The target is pyridoxamine 5'-phosphate oxidase from the TACK group.

Target sequence: MKIDNLKSSLAKETEIELVVTGRKSRKLIPRPVWFVLKGTELLLLPVTGTNSQWYKNILQDPRVKIKSKGQSITGKLHPIAGKKEVGEVIRLFEEKYGPRDIKRYYPNPNVAASLPLD

Starting nanobody, numbered sequentially along the chain: QVQLQESGGGLVQAGGSLRLSCAASGHTFNINTMGWFRQAPGKEREFVGAISMMFTLSSYADSVKDRFTISRDNAKNTVYLEMNNLKPEDTAVYYCAARELDDDYDLESGDDYYWGQGTQVTVSS

In silico complex, binder last:
């Protein structure tokens, strides 16, 4: 199963490639992101919160591609803006990457995003 | 305010090696890109290489790609430039650069970088 292979590959990775559509340029824009898997849900944090370019881009066009180790999946990235839900995403990121790095690299963690893999 | 302090410059013979260091201090909490630019006399400042402090991403100018290596020590907010097989053409003032924004992967652009004061590297023939 392509989804099971992708999930197994992602479980080993610290970063993946997110491809979004530029809201002004309309070009595909690849960039590395950190992520957490929660069941079949891929969770992302924009480094600069609501000011992040890829977050603004998905508000216009939520269609994205995730690429890792020669595998890819497409889907729609859903914003997460509720304070409680964002807080849970932050805690999962802290468990994976350590609270010091999360505090350093996510100075204003006021939104998150979710990509269902199933 | 971020302050960048370069060290390790000097005079070296062609074919030799140098290691530059750059330590960031002050408001470094959100610095997530650091790198090096250089400026030879009479020329514009040019990109040498940069590394993400967060990701495994790095980029190098073609002219140095096989000879220079950037490494990082995140605990010290420090990056290093190991320069091998130096040529007279590498003679320049080398500037450390640091940037907070990481949503843009144009590491070669000089936009929004903080700059060090520079350290002189002179390669004699």

Every structure and binding call here comes from prediction rather than measurement.

The first round makes F29S and F55G in the binder. F29, in CDR1, rests against target K103 and R104, while F55, in CDR2, lies over target E15, P32, V33 and W34. If we introduce both mutations, we see far looser predicted binding. The variant cannot be placed reliably on the target. Losing the aromatic rings probably removes important buried surface, though their effects cannot be separated here.

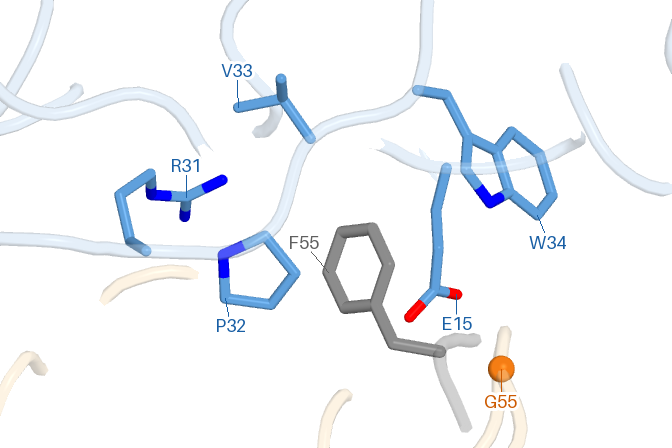
F55G laid onto the earlier pose near target E15 and P32 to W34, with the old side chain gray, the new residue orange and the target blue. Each close-up shows one of several predicted models, with close polar atoms joined by dashes; the description keeps to bonds found in a majority of the models.

Back on the starting design, we make L101W, D102N, D103L and Y105I in CDR3. L101 grazes target T48, and D102 has no lasting partner. D103 forms a salt bridge with target R31 and hydrogen bonds to S52 and the Q53 backbone, while binder Y105 also hydrogen bonds to R31. Evaluated together, the mutations get an unfavorable binding prediction. Positions 101 to 103 now hold no persistent contact, and I105 only brushes target R31 and P32. The lost polar network is a plausible cause.

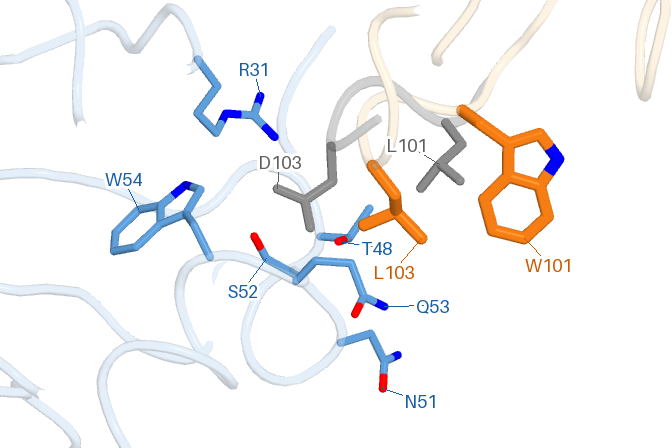
D103L and L101W near target R31, T48, S52 and Q53.

Next is N30H, at a CDR1 residue that lightly touches target R104 and P107. This variant's predicted affinity increases relative to the starting design, and it becomes the current lead. H30 lies against target R104 and hydrogen bonds to its backbone, while binder F29 gains contact with target R100. The imidazole ring likely helps by offering both a flat surface and a hydrogen bonding group to this helix.

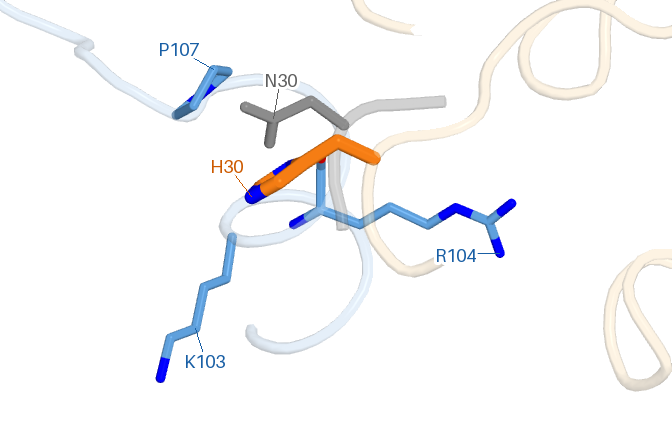
N30H beside target K103, R104 and P107.

Consider F55L, which changes only the binder ring covering target E15 and P32 to W34. It worsens predicted binding greatly, leaving no trustworthy model of the complex. Leucine is still hydrophobic, so the site seems to need the breadth or flatness of a ring as well.

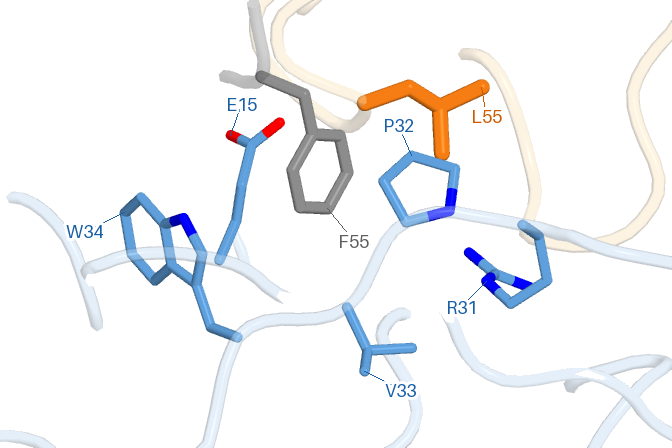
F55L laid onto the earlier pose near target E15, P32, V33 and W34.

M54F is worth a look, because this CDR2 methionine nestles among target W34, V47, Y105 and Y106. The mutation severely impairs predicted binding, and the binder's placement becomes uncertain. A flexible methionine can probably bend into a space that a rigid phenyl ring cannot fit.

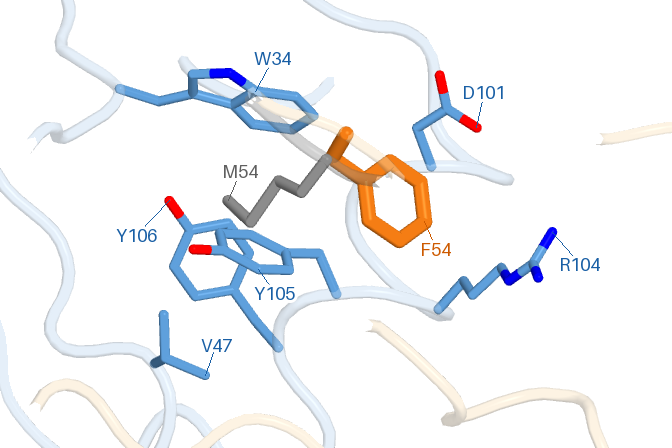
M54F among target W34, V47, Y105 and Y106.

Binder Y105 leans on target R31 and hydrogen bonds to it. Once Y105W is introduced, the nanobody is predicted to be about as tight a binder as before, so the current lead stays. Tryptophan only skims target R31 and P32, which suggests that the tyrosine's hydrogen bond is dispensable.

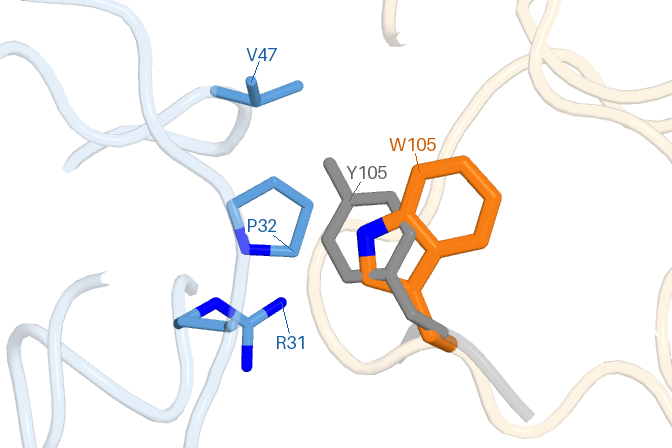
Y105W near target R31 and P32.

The next round pairs D103Y with Y105R, replacing both binder residues that bond to target R31, along with D103's links to S52 and Q53. If we introduce the pair, predicted binding holds roughly steady, and the current lead is kept. Y103 finds no lasting partner, but R105 lies along target P30 and R31 and hydrogen bonds to the P30 backbone. Meanwhile binder D104 takes over the salt bridge to R31 and touches Q53. A neighboring acid may therefore compensate for losing D103.

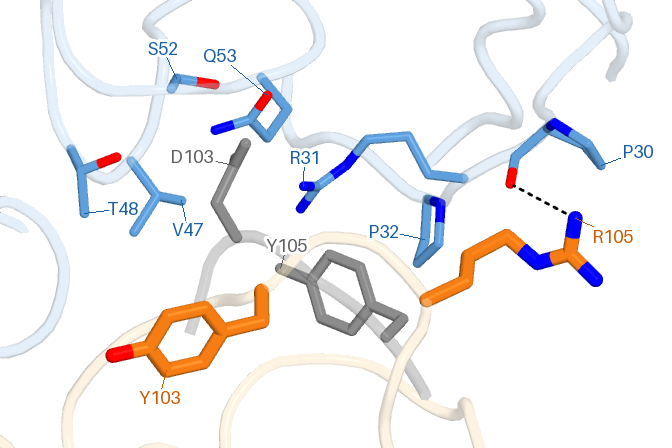
D103Y and Y105R near target P30, R31, S52 and Q53.

F55H puts a smaller, polar ring where the binder meets target E15 and P32 to W34. Evaluated for its effect on binding, it is predicted to be unfavorable. H55 keeps those neighbors and adds a hydrogen bond to E15. Elsewhere, binder D104 reaches target Q53 and binder Y105 loses its bond to R31. Histidine does less harm than leucine, suggesting that ring shape preserves the fit while a nonpolar ring suits the patch best.

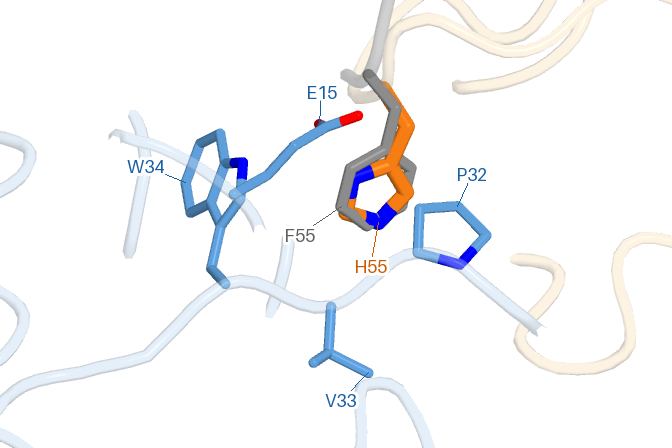
F55H against target E15, P32, V33 and W34.

Now we combine F29Y, H30D, M53L and D103N. Binder F29 and H30 grip the target helix around R104, the backbone of binder M53 bonds to target Y105, and D103 pairs with target R31. The variant's predicted affinity falls far below the current lead's, and no dependable binding arrangement emerges. Disturbing the helix contacts while neutralizing the acid may be too much, but no single mutation can be blamed.

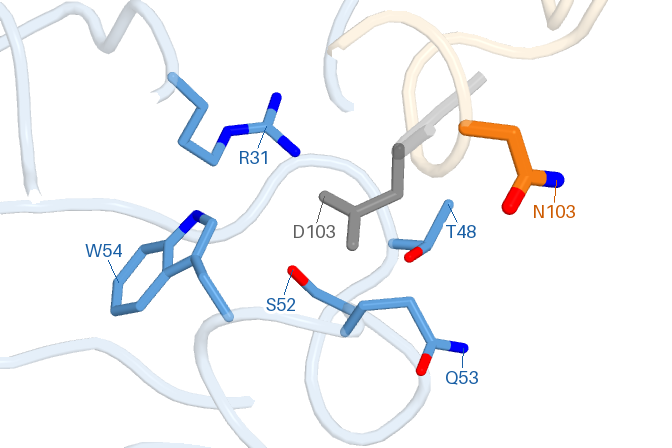
D103N near target R31, S52 and Q53.

Consider N32R, at a CDR1 asparagine that sits against target Y105. It worsens predicted binding. The arginine keeps that contact and adds a hydrogen bond to the same residue's backbone. However, binder L101 loses its contact with target P107, and binder D103 and Y105 lose their salt bridge and hydrogen bond to R31. The long, charged side chain seems to gain locally at the expense of CDR3.

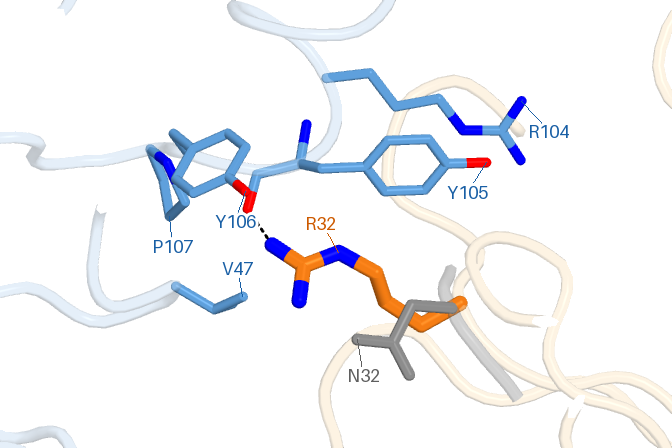
N32R near target R104, Y105, Y106 and P107.

The pair T56S and Y105I is worth a look, because binder T56 hydrogen bonds to target E15 through both backbone and side chain, while binder Y105 bonds to target R31. Together they improve predicted binding, and both enter the current lead. S56 keeps only the backbone bond to E15, and I105 just grazes R31. These thinner contacts do not explain the gain, and neither mutation can take the credit alone.

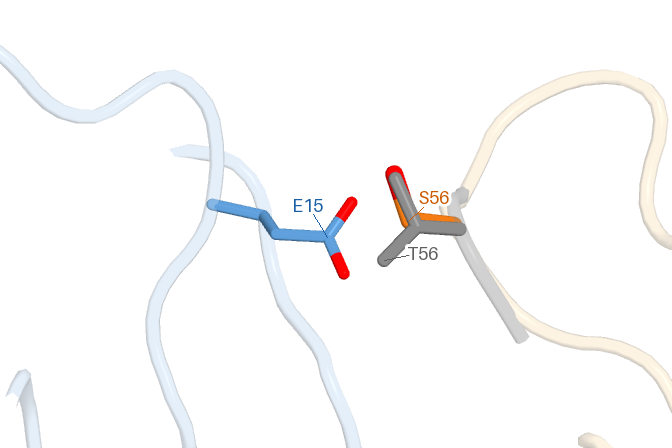
T56S beside target E15.

The following round makes F29L, H30V, M53L and L101R. Binder F29 contacts target R100, K103 and R104, H30 contacts R104 and P107, M53 bonds to the target's Y105, and L101 rests on P107. Once the mutations are introduced, the nanobody becomes a much weaker binder in the prediction. L53 and R101 preserve the old contacts, and binder L57 picks up target P32. But L29 hardly reaches R104, V30 disengages, and binder D103 leaves target T48. The lost CDR1 grip is the likeliest cause.

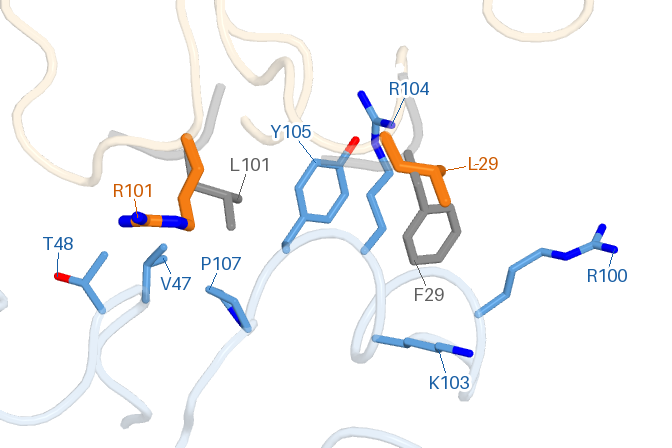
L101R and F29L near target R100, K103, R104 and P107.

Next come M53Y, S56H, L101F and D103Q. Binder M53 and S56 make backbone bonds to target Y105 and E15, L101 touches target P107, and D103 engages R31, T48, S52 and Q53. If we introduce this set, we see far looser predicted binding, with no convincing placement on the target. The new rings may crowd the interface, and glutamine lacks the charge to pair with R31, but these effects are confounded.

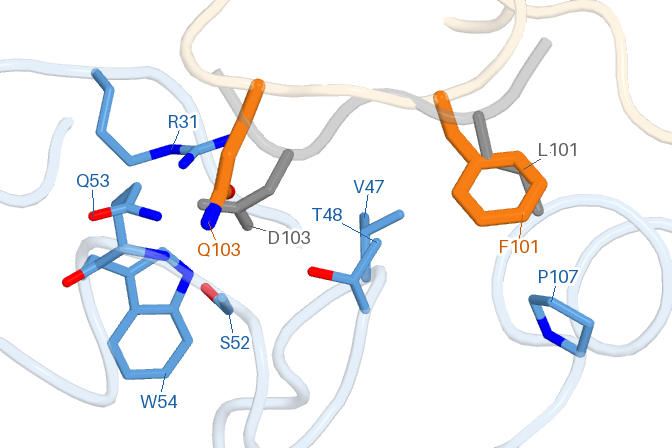
D103Q and L101F laid onto the earlier pose near target R31, S52, Q53 and P107.

S58T in CDR2 and D102Y in CDR3 change binder residues with no persistent partner on the target. Evaluated together, they get a neutral binding prediction and are not kept. T58 still makes no lasting contact, Y102 brushes target V47, and binder I105 settles against R31. Such peripheral changes apparently add little.

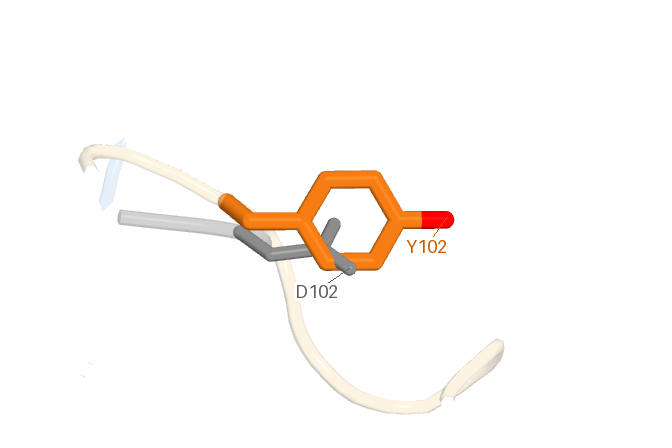
D102Y, with no target residue close enough to be drawn.

We now make F29L, F55G, S56T and S58I. Binder F29 lies on the target's R100 to R104 helix, F55 covers E15 and P32 to W34, S56 bonds to E15, and S58 is free. This variant's predicted affinity drops far below the current lead's, and its position on the target is unresolved. As in the first round, both phenylalanines are gone, which probably matters more than the serine changes.

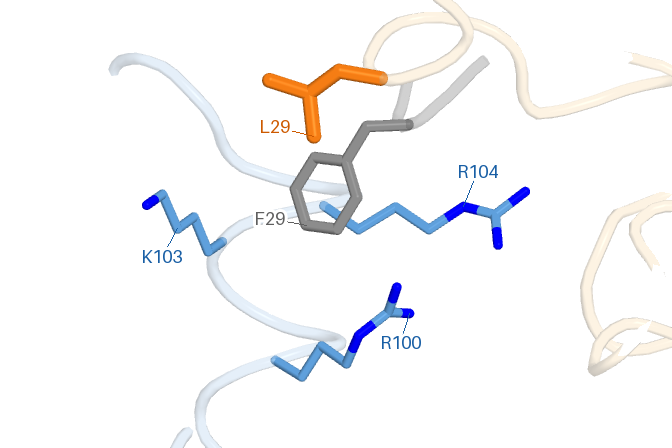
F29L laid onto the earlier pose near target R100, K103 and R104.

Consider T33V in CDR1 with R99K, D102Y and E108S in CDR3, all at binder positions without sustained target contact. The set improves predicted binding and is carried into the current lead. Of the new residues, only Y102 touches the target, lightly, at V47. Binder F55 shifts from target E15 toward V47, and S56 gains a hydrogen bond to E15. Binder D103 gives up its T48 contact and its backbone bond to R31, keeps the salt bridge, and bonds to the V47 backbone. The gain may be indirect, through loop shape or the removal of acidic charges, and cannot be assigned to one mutation.

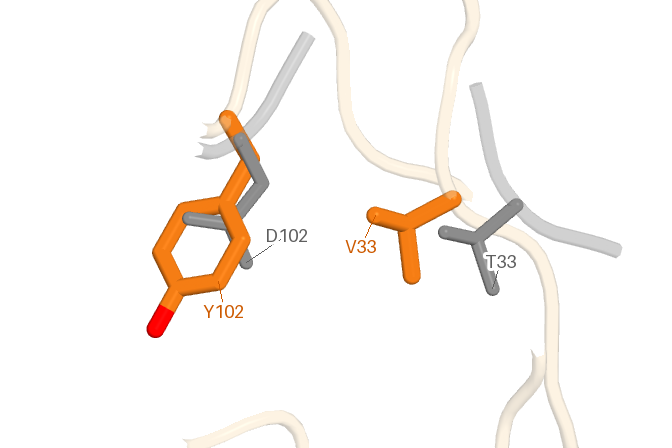
D102Y and T33V, with no target residue close enough to be drawn.

D103H is worth a look, because this binder aspartate pairs with target R31 and hydrogen bonds to S52 and the V47 backbone. The mutation greatly impairs predicted binding and is dropped. H103 merely rests against target T48. Binder H30 loses target P107, F55 slips from V47 back to E15, and S56 loses a bond to E15. Unlike in the D103Y and Y105R variant, no other acid takes over at R31, which may explain the difference.

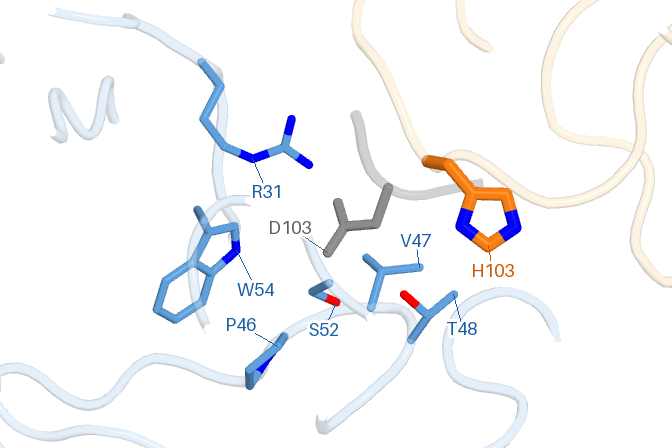
D103H near target R31, V47, T48 and S52.

The best design overall carries N30H, T33V, T56S, R99K, D102Y, Y105I and E108S. It is predicted to bind far better than the start, with a confidently modelled interface.

Final sequence: QVQLQESGGGLVQAGGSLRLSCAASGHTFHINVMGWFRQAPGKEREFVGAISMMFSLSSYADSVKDRFTISRDNAKNTVYLEMNNLKPEDTAVYYCAAKELYDDIDLSSGDDYYWGQGTQVTVSS

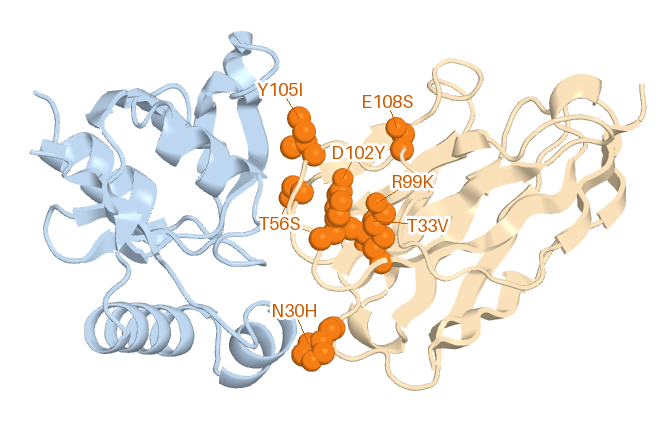
The whole final complex, with the target pale blue, the binder pale orange and the side chains that differ from the start as orange spheres.

For this target, the predictions favor a nonpolar core in CDR2: a flexible methionine at binder position 54 among target W34, V47, Y105 and Y106, and a phenylalanine at 55 over P32 to W34. Beside them, serine at 56 hydrogen bonds to target E15. In CDR1 they favor histidine at 30 against target R104, supported by framework N77 and by F29, although F29 is never changed alone. In CDR3 they favor an acid facing target R31, with D103 also bonding to S52 and the V47 backbone. Binder position 105 is more permissive, and its isoleucine ends up against target I29 and R31.

The predictions argue against phenylalanine at binder position 54, leucine or histidine at 55, arginine at 32, and leaving target R31 without an acidic partner. An added hydrogen bond is not enough to improve predicted binding when the fit around it suffers.